A glutamate on a loop, next to a hydrophobic patch, was the landmark of this site on a bacterial MIP18 family-like domain-containing protein. The binder was a helical minibinder of 93 residues.

Target sequence: MDFQDVPFYKDIEDPALSPLERAVIEALKSVYDPEIPVDIYELGLIYHIDCDTVAKKVIVYMTLTAPGCPVAGVMPDWVKEAIEKVDGVSDCTVEMVWDPPWTMEMMSLRAKIDLNMI

Starting binder: PRAEYERLLERYRARAAALLASGDPRASALIFHINVLLKRNIRPGVPPERVAARRQRVWDMIQAEGQPPPEYIEIFNDALGLLRFYDRYFRNQ

Predicted complex (target, then binder):
Amino acid sequence: MDFQDVPFYKDIEDPALSPLERAVIEALKSVYDPEIPVDIYELGLIYHIDCDTVAKKVIVYMTLTAPGCPVAGVMPDWVKEAIEKVDGVSDCTVEMVWDPPWTMEMMSLRAKIDLNMI
Amino acid sequence: PRAEYERLLERYRARAAALLASGDPRASALIFHINVLLKRNIRPGVPPERVAARRQRVWDMIQAEGQPPPEYIEIFNDALGLLRFYDRYFRNQ
Repeated sequence: MDFQDVPFYKDIEDPALSPLERAVIEALKSVYDPEIPVDIYELGLIYHIDCDTVAKKVIVYMTLTAPGCPVAGVMPDWVKEAIEKVDGVSDCTVEMVWDPPWTMEMMSLRAKIDLNMI
Repeated sequence: PRAEYERLLERYRARAAALLASGDPRASALIFHINVLLKRNIRPGVPPERVAARRQRVWDMIQAEGQPPPEYIEIFNDALGLLRFYDRYFRNQ
């Protein structure tokens, strides 16, 4: 799968979001790296979300700020657990993506403001 | 000491900008994690052992992707200089 328009980012108040998409995004916004005071959705770590409302399955394609981050082994589990708590989701699969590599330009404007205050 | 702190900060920012201009995603990740390290630790009330632990985590991350280029080491050392200067002149004010 080619990831040409990364990250996946929609404002939570976007009226085009389905109820399932909104709930999945809210779940993603609850997930943090303990060392980074911005949630993974605002960081631009989510490259794509595939919601199948009939199968009640969600596939999340995501990355990390660096492959050597300490949370690389557990972050996918945290995402899966958060999304599987969403009503209408029976299964979540997290696929790690390393190309294109993540860069700071992928952060939302809000995240850039919060982290560039030095 | 305020003027010297500002000079050190400007040196860090200039070197960070030069690294980011290379377009290397590894440099982007490095600068991001250094900025987070500085933001979380250049403030009152952070215990020295926590500063040290956070500093070590960034260093370990830099080394996890293989031998870092010399300029990565230089900018990490600039960040260490900022942390040490803050500790010496501002943390216990």

All structures and binding effects here were predicted by computation, not measured. At the start, binder R40, R54 and R57 formed salt bridges with that glutamate, target E35, while F32 on binder helix 2 sat in the patch. Each mutant was made from the baseline, meaning the best design so far, and all substitutions were in the binder.

### Mutant 1

Judged against the baseline, L20F, K39Q, R40F and R54E together gave greatly diminished predicted binding, with no reliable pose. L20 had touched target M104, K39 had engaged target D114 and L115, and both arginines had paired with target E35. Placing an acid near E35 plausibly hurt, although no substitution was isolated.

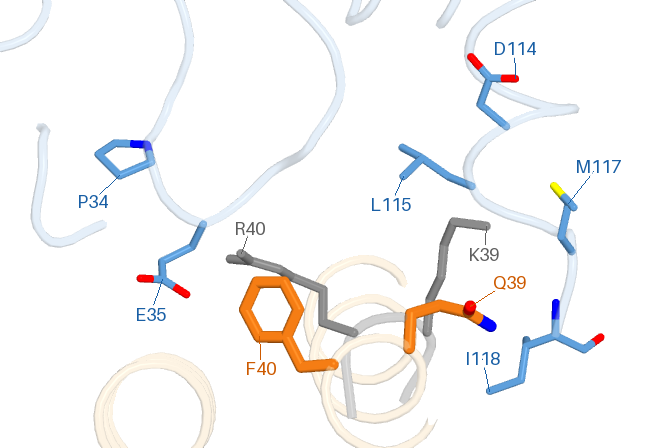
K39Q and R40F are overlaid on the earlier pose, with old side chains gray, new ones orange, and target residues including E35, D114 and L115 blue. Dashes in these pictures mark polar contacts in a single prediction; only those that persist from model to model count as bonds in the text.

### Mutant 2

With R40L, the target was predicted to be held about equally tightly, and the baseline stayed. On helix 2, R40 had hydrogen-bonded to the backbone of target P34 and E35 besides forming its salt bridge. Leucine made no lasting contact, so these interactions seemed dispensable, perhaps because other arginines served E35.

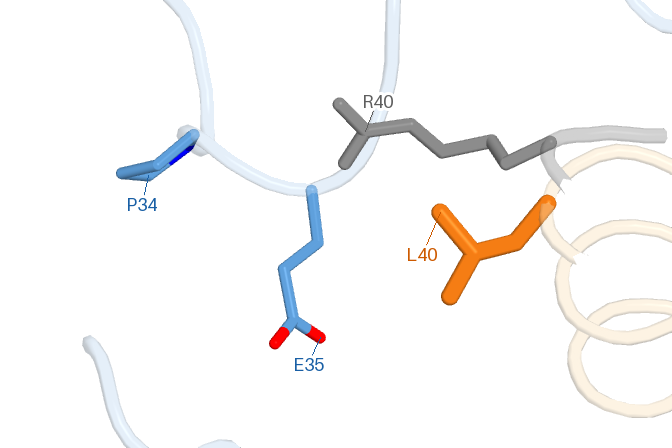
R40L is shown beside target P34 and E35.

### Mutant 3

Binding-wise, L20M was modelled as impaired. Both leucine and methionine at this helix 1 position rested against target M104, so the contacts did not explain the drop. Methionine's greater flexibility may have carried a cost.

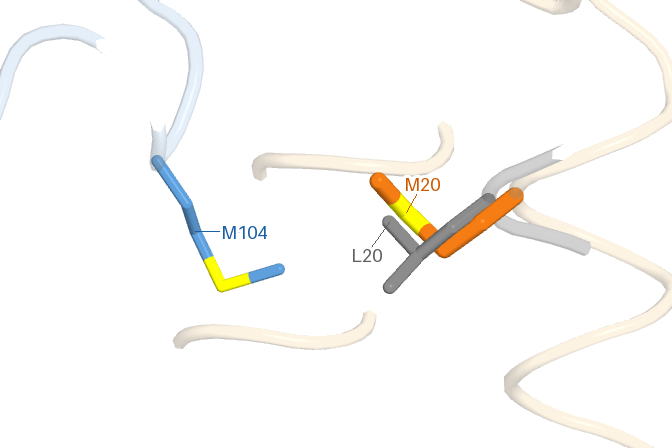
L20M is shown with target M104.

### Mutant 4

Introducing A16Q and A29R lowered predicted affinity and left the pose uncertain. A16 on helix 1 had made no stable contact, and A29 on helix 2 had only grazed target T65 and A66. Both side chains grew, but the old contacts offered no clear cause.

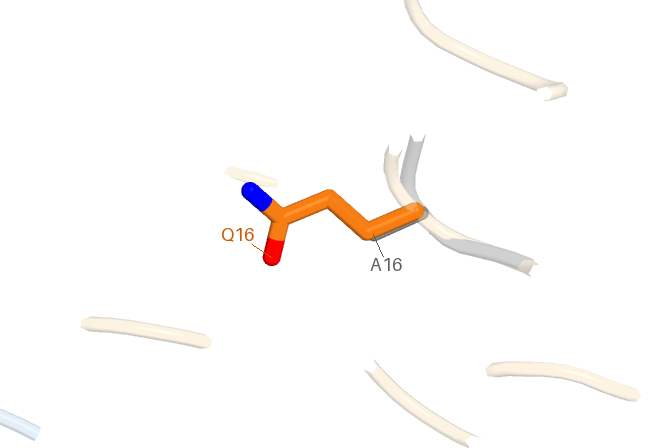
A16Q is overlaid on the earlier pose, with no target residue close enough to draw.

### Mutant 5

The computed effect of S28A was that binding got much weaker, with no dependable pose. S28 on helix 2 had leaned on target T103 and hydrogen-bonded to the M104 backbone. Alanine may have taken up room at a close approach while offering no polar interaction in return.

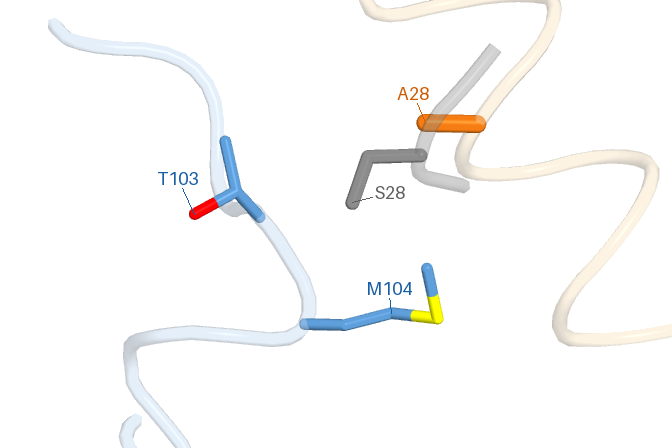
S28A is shown with target T103 and M104.

### Mutant 6

Introducing V36W and K39Y was predicted to lower binding sharply, and no convincing complex emerged. On helix 2, V36 had brushed target E35, I36 and P37, while K39 had bonded to the target's D114 backbone. The large aromatic rings may have crowded this surface, or the lysine's bond may have been missed.

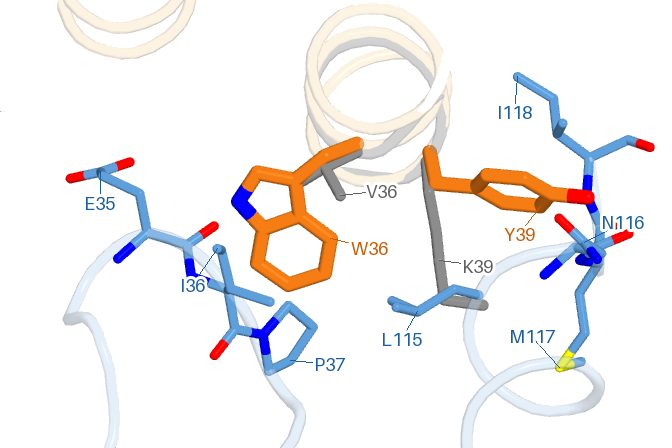
V36W and K39Y are overlaid on the earlier pose near target I36, P37 and L115.

### Mutant 7

Against the baseline, R13Q, L20V, F32E and L38H conferred far poorer modelled binding, without a trustworthy pose. R13 and L38 had lacked steady contacts and L20 had touched target M104, whereas F32 had nestled among target I36, L43, T65, W102, M104, M107 and L115. Burying a charge in that mostly greasy pocket was the likeliest problem, though F32E was not tested alone.

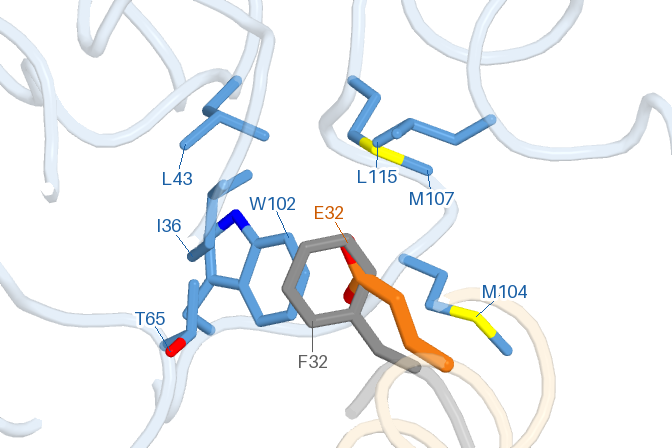
F32E is overlaid on the earlier pose among target I36, L43, W102, M107 and L115.

### Mutant 8

With A29E, the target was expected to be held about as tightly, and the substitution was not kept. Where alanine had skimmed target T65 and A66, glutamate lay against target M104 in a shifted pose. Binder L20 and I31 reached target M117, and binder N35 bonded to the target's L115 backbone. These gains apparently offset the contacts that binder L20, P25 and S28 lost.

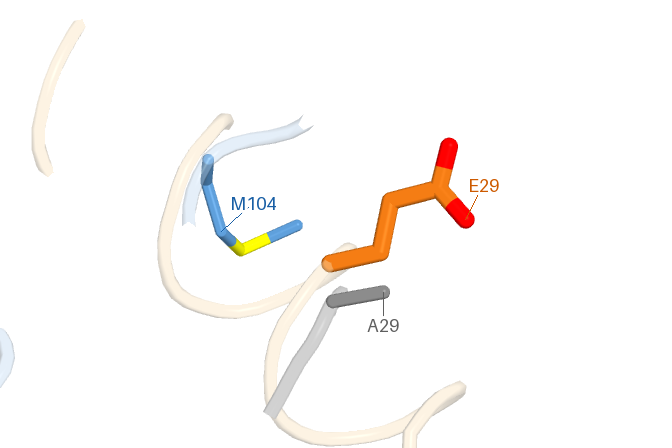
A29E is shown with target M104, the old binder overlaid on the new pose.

### Mutant 9

In predicted binding, the A29R mutant was improved, and it became the baseline. Arginine replaced alanine's glancing contacts with packing against target T65 and W102 and a hydrogen bond to the W102 backbone, probably thanks to its reach and donor groups. Binder P25 also gained target T103. The same substitution had fared worse alongside A16Q in mutant 4, so context mattered.

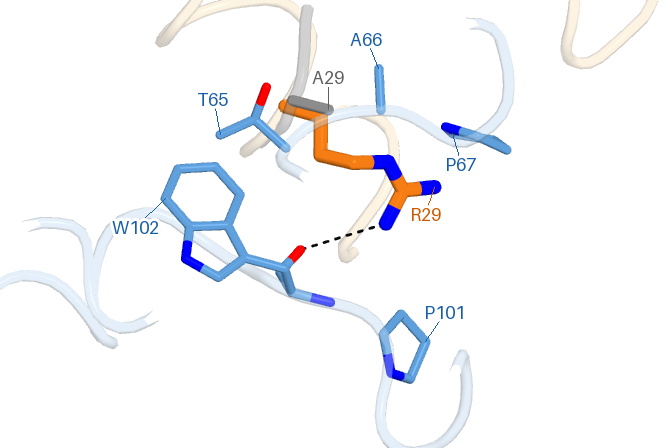
A29R is shown with target T65, A66, P67, P101 and W102.

### Mutant 10

Introducing A16Q, S28G, R40L and F90L raised predicted affinity greatly, and all were carried forward. Q16 bonded to the backbone of target N116 and M117, which alanine had not reached. G28 gave up serine's contacts and only skimmed target M104 and M117. L40 kept packing on target E35 without arginine's polar bonds, and position 90 on helix 4 stayed out of contact.

The pose shifted, bringing binder I31 onto target M117 and letting binder N35 bond to the target's L115 and N116 backbone. Binder P25 left target P101 and T103, and R29 left target T65. Glycine may have made room for this move, but the credit belonged to the set.

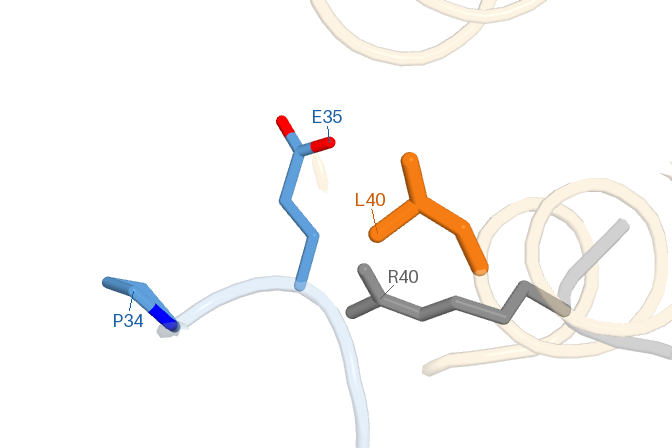
R40L is shown with target P34 and E35.

### Mutant 11

The expected effect of I31Q, K39R, R54A and R57L was much weaker binding, and the pose was unresolved. The set put a polar group where I31 had met target M117, altered the lysine serving target D114, and removed helix 3 salt bridges to target E35. Any of these could have contributed.

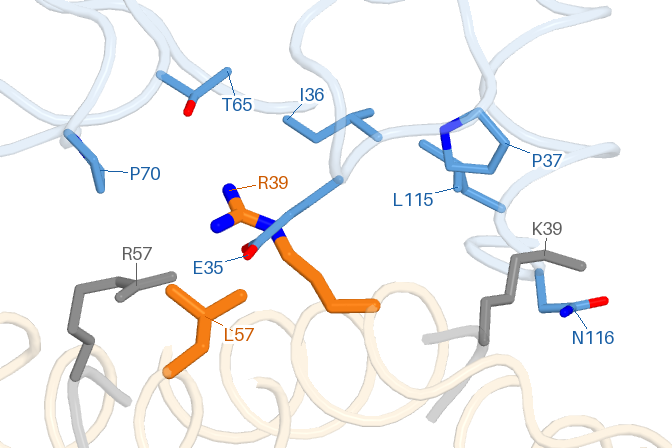
K39R and R57L are overlaid on the earlier pose near target E35, P70 and L115.

### Mutant 12

Introducing G28A, N35G, V36L and K39A lowered computed binding steeply, leaving no credible pose. Helix 2 lost the side chains that had bonded to the backbone of target D114, L115 and N116. It also gained bulk at G28 and at V36, which had rested on target I36. Both lost bonds and crowding were plausible causes.

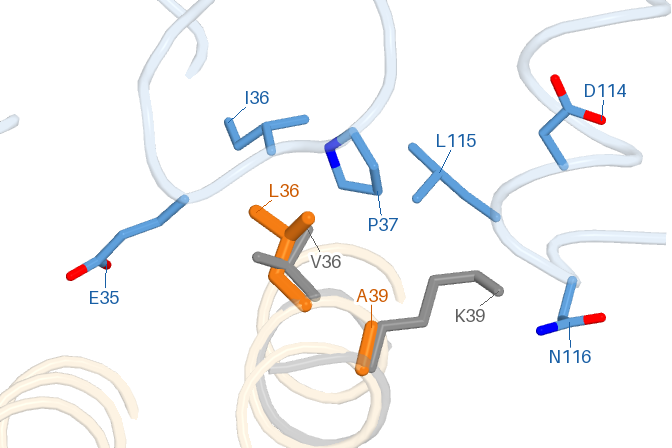
K39A and V36L are overlaid on the earlier pose near target I36, D114 and L115.

### Mutant 13

Relative to the baseline, R43Y and R50Y conferred severely diminished predicted binding, with no settled pose. R43, in a binder loop, had bonded to the backbone of target P34 and E35, and R50 on helix 3 had paired with the E35 carboxylate. Neutral tyrosines presumably suited this acidic loop less well.

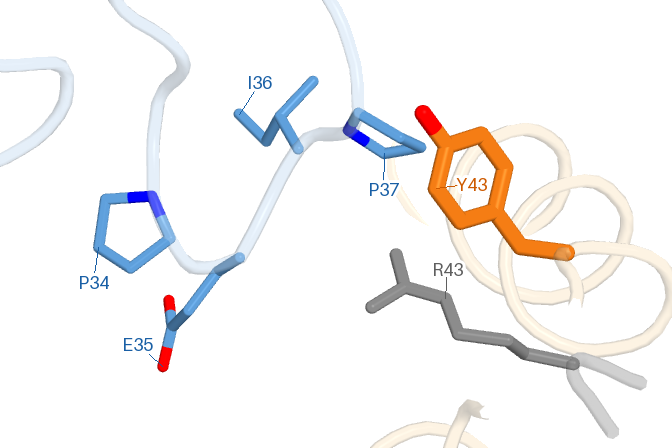
R43Y is shown with target P34, E35, I36 and P37.

### Mutant 14

With I31K, the target was predicted to be held far more weakly, and the binder could not be placed reliably. Isoleucine had given target M117 a nonpolar partner. Since lysine was the only change, the result suggested that this helix 2 position needed hydrophobic packing.

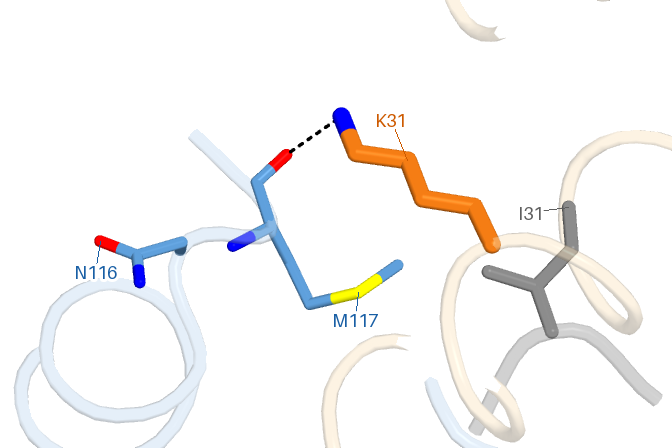
I31K is shown with target N116 and M117.

### Mutant 15

Binding-wise, H33F was modelled as badly impaired, with no clear pose. H33 on helix 2 had only brushed target T65 and A66 in this baseline, which hardly explained so large a loss. It had hydrogen-bonded to T65 in the starting design, so a larger, nonpolar ring may have fitted poorly.

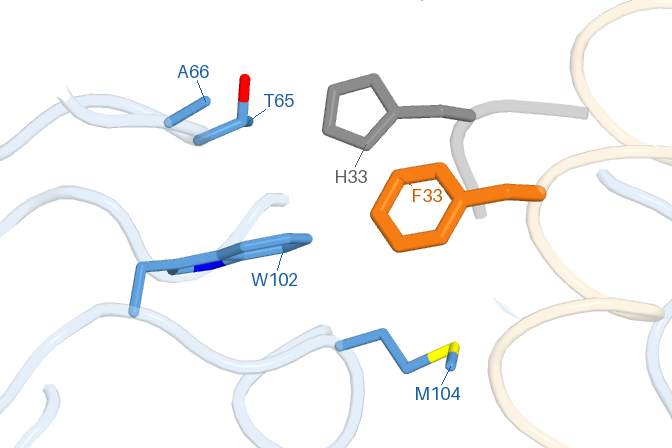
H33F is shown with target T65, A66, W102 and M104.

### Mutant 16

Introducing E10A and G66D raised predicted affinity, and the pair joined the baseline. Neither position 10 on helix 1 nor position 66 in a binder loop held a steady target contact before or after. The contacts left the gain unexplained, although an indirect effect on the binder's fold was possible.

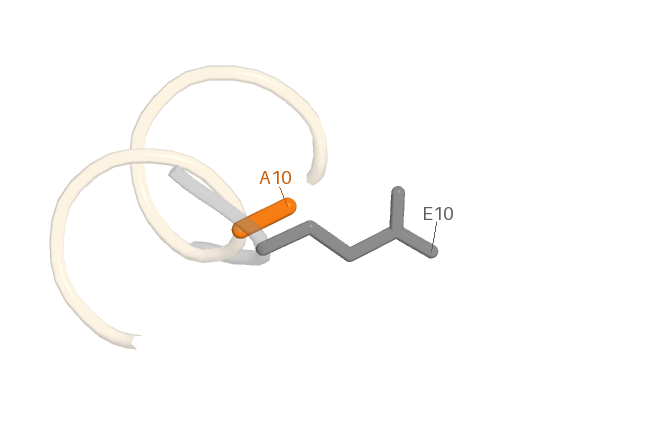
E10A is shown with no target residue close enough to draw.

### Mutant 17

The predicted effect of G28A, R29S, R43K and M61F was that binding got far weaker. A28 now pressed on target M104, S29 lost arginine's packing on target W102, and K43 lost the bond to the target's P34 backbone. F61 on helix 3 gave up a faint contact with target A66.

Binder F32 gained target M104 but lost L43 and T65, binder H33 lost its bond to T65, and binder K39 picked up target P37. The set seemed to have partly unseated the central phenylalanine.

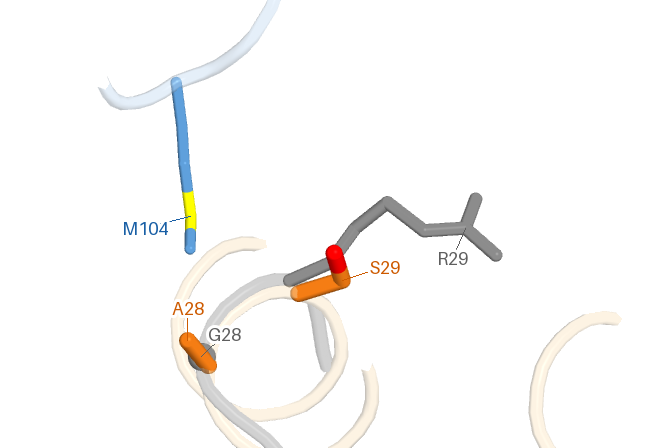
R29S and G28A are shown with target M104, the old binder overlaid on the new pose.

### Mutant 18

Introducing L20S was predicted to lower binding. Leucine had lightly touched target M104 and M117, whereas serine held no contact. Binder R13 gained a hydrogen bond to target N116, but binder H33 lost its bond to target T65. Even marginal hydrophobic cover may have helped position the binder.

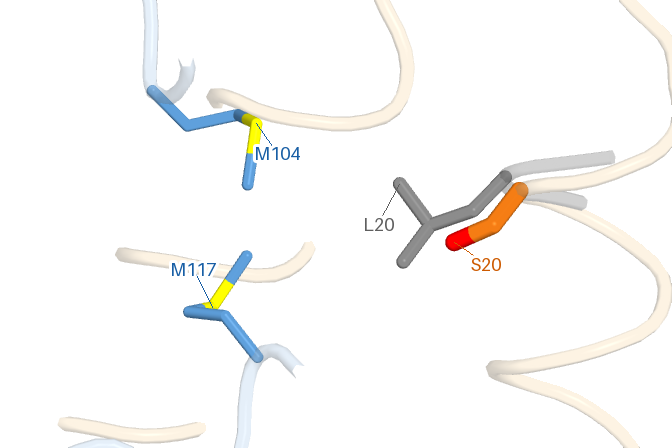
L20S is shown with target M104 and M117.

The best design overall was mutant 16, carrying E10A, A16Q, S28G, A29R, R40L, G66D and F90L. It was predicted to bind far better than the start, with a confidently modelled interface.

Final binder: PRAEYERLLARYRARQAALLASGDPRAGRLIFHINVLLKLNIRPGVPPERVAARRQRVWDMIQAEDQPPPEYIEIFNDALGLLRFYDRYLRNQ

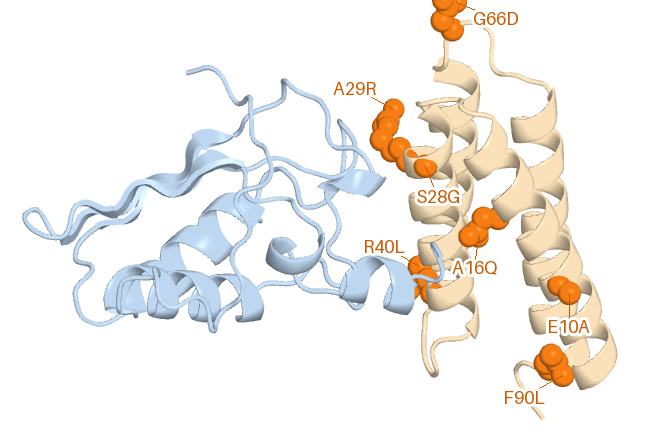
The final complex is shown with the target pale blue, the binder pale orange, and side chains that differ from the start as orange spheres.

The predictions favored a hydrophobic center on binder helix 2, with F32 in the pocket formed by target I36, L43, T65, W102, M107, L115 and M117. Beside it, binder I31 met target M117, V36 met target I36, and the long R29 side chain lay on target W102. Around that center, they favored hydrogen-bond donors: binder Q16, N35 and K39 for the target backbone from D114 to N116, R43 for the target's P34 backbone, and H33 for target T65. Binder R50, R54 and R57 supplied positive charge for target E35, while leucine sufficed at position 40.

Single substitutions argued against lysine at binder position 31, phenylalanine at 33, alanine at 28, and methionine or serine in place of L20. Less directly, the combined mutants argued against charge at position 32, extra bulk at 36, replacing K39, and stripping several arginines from around the target's glutamate.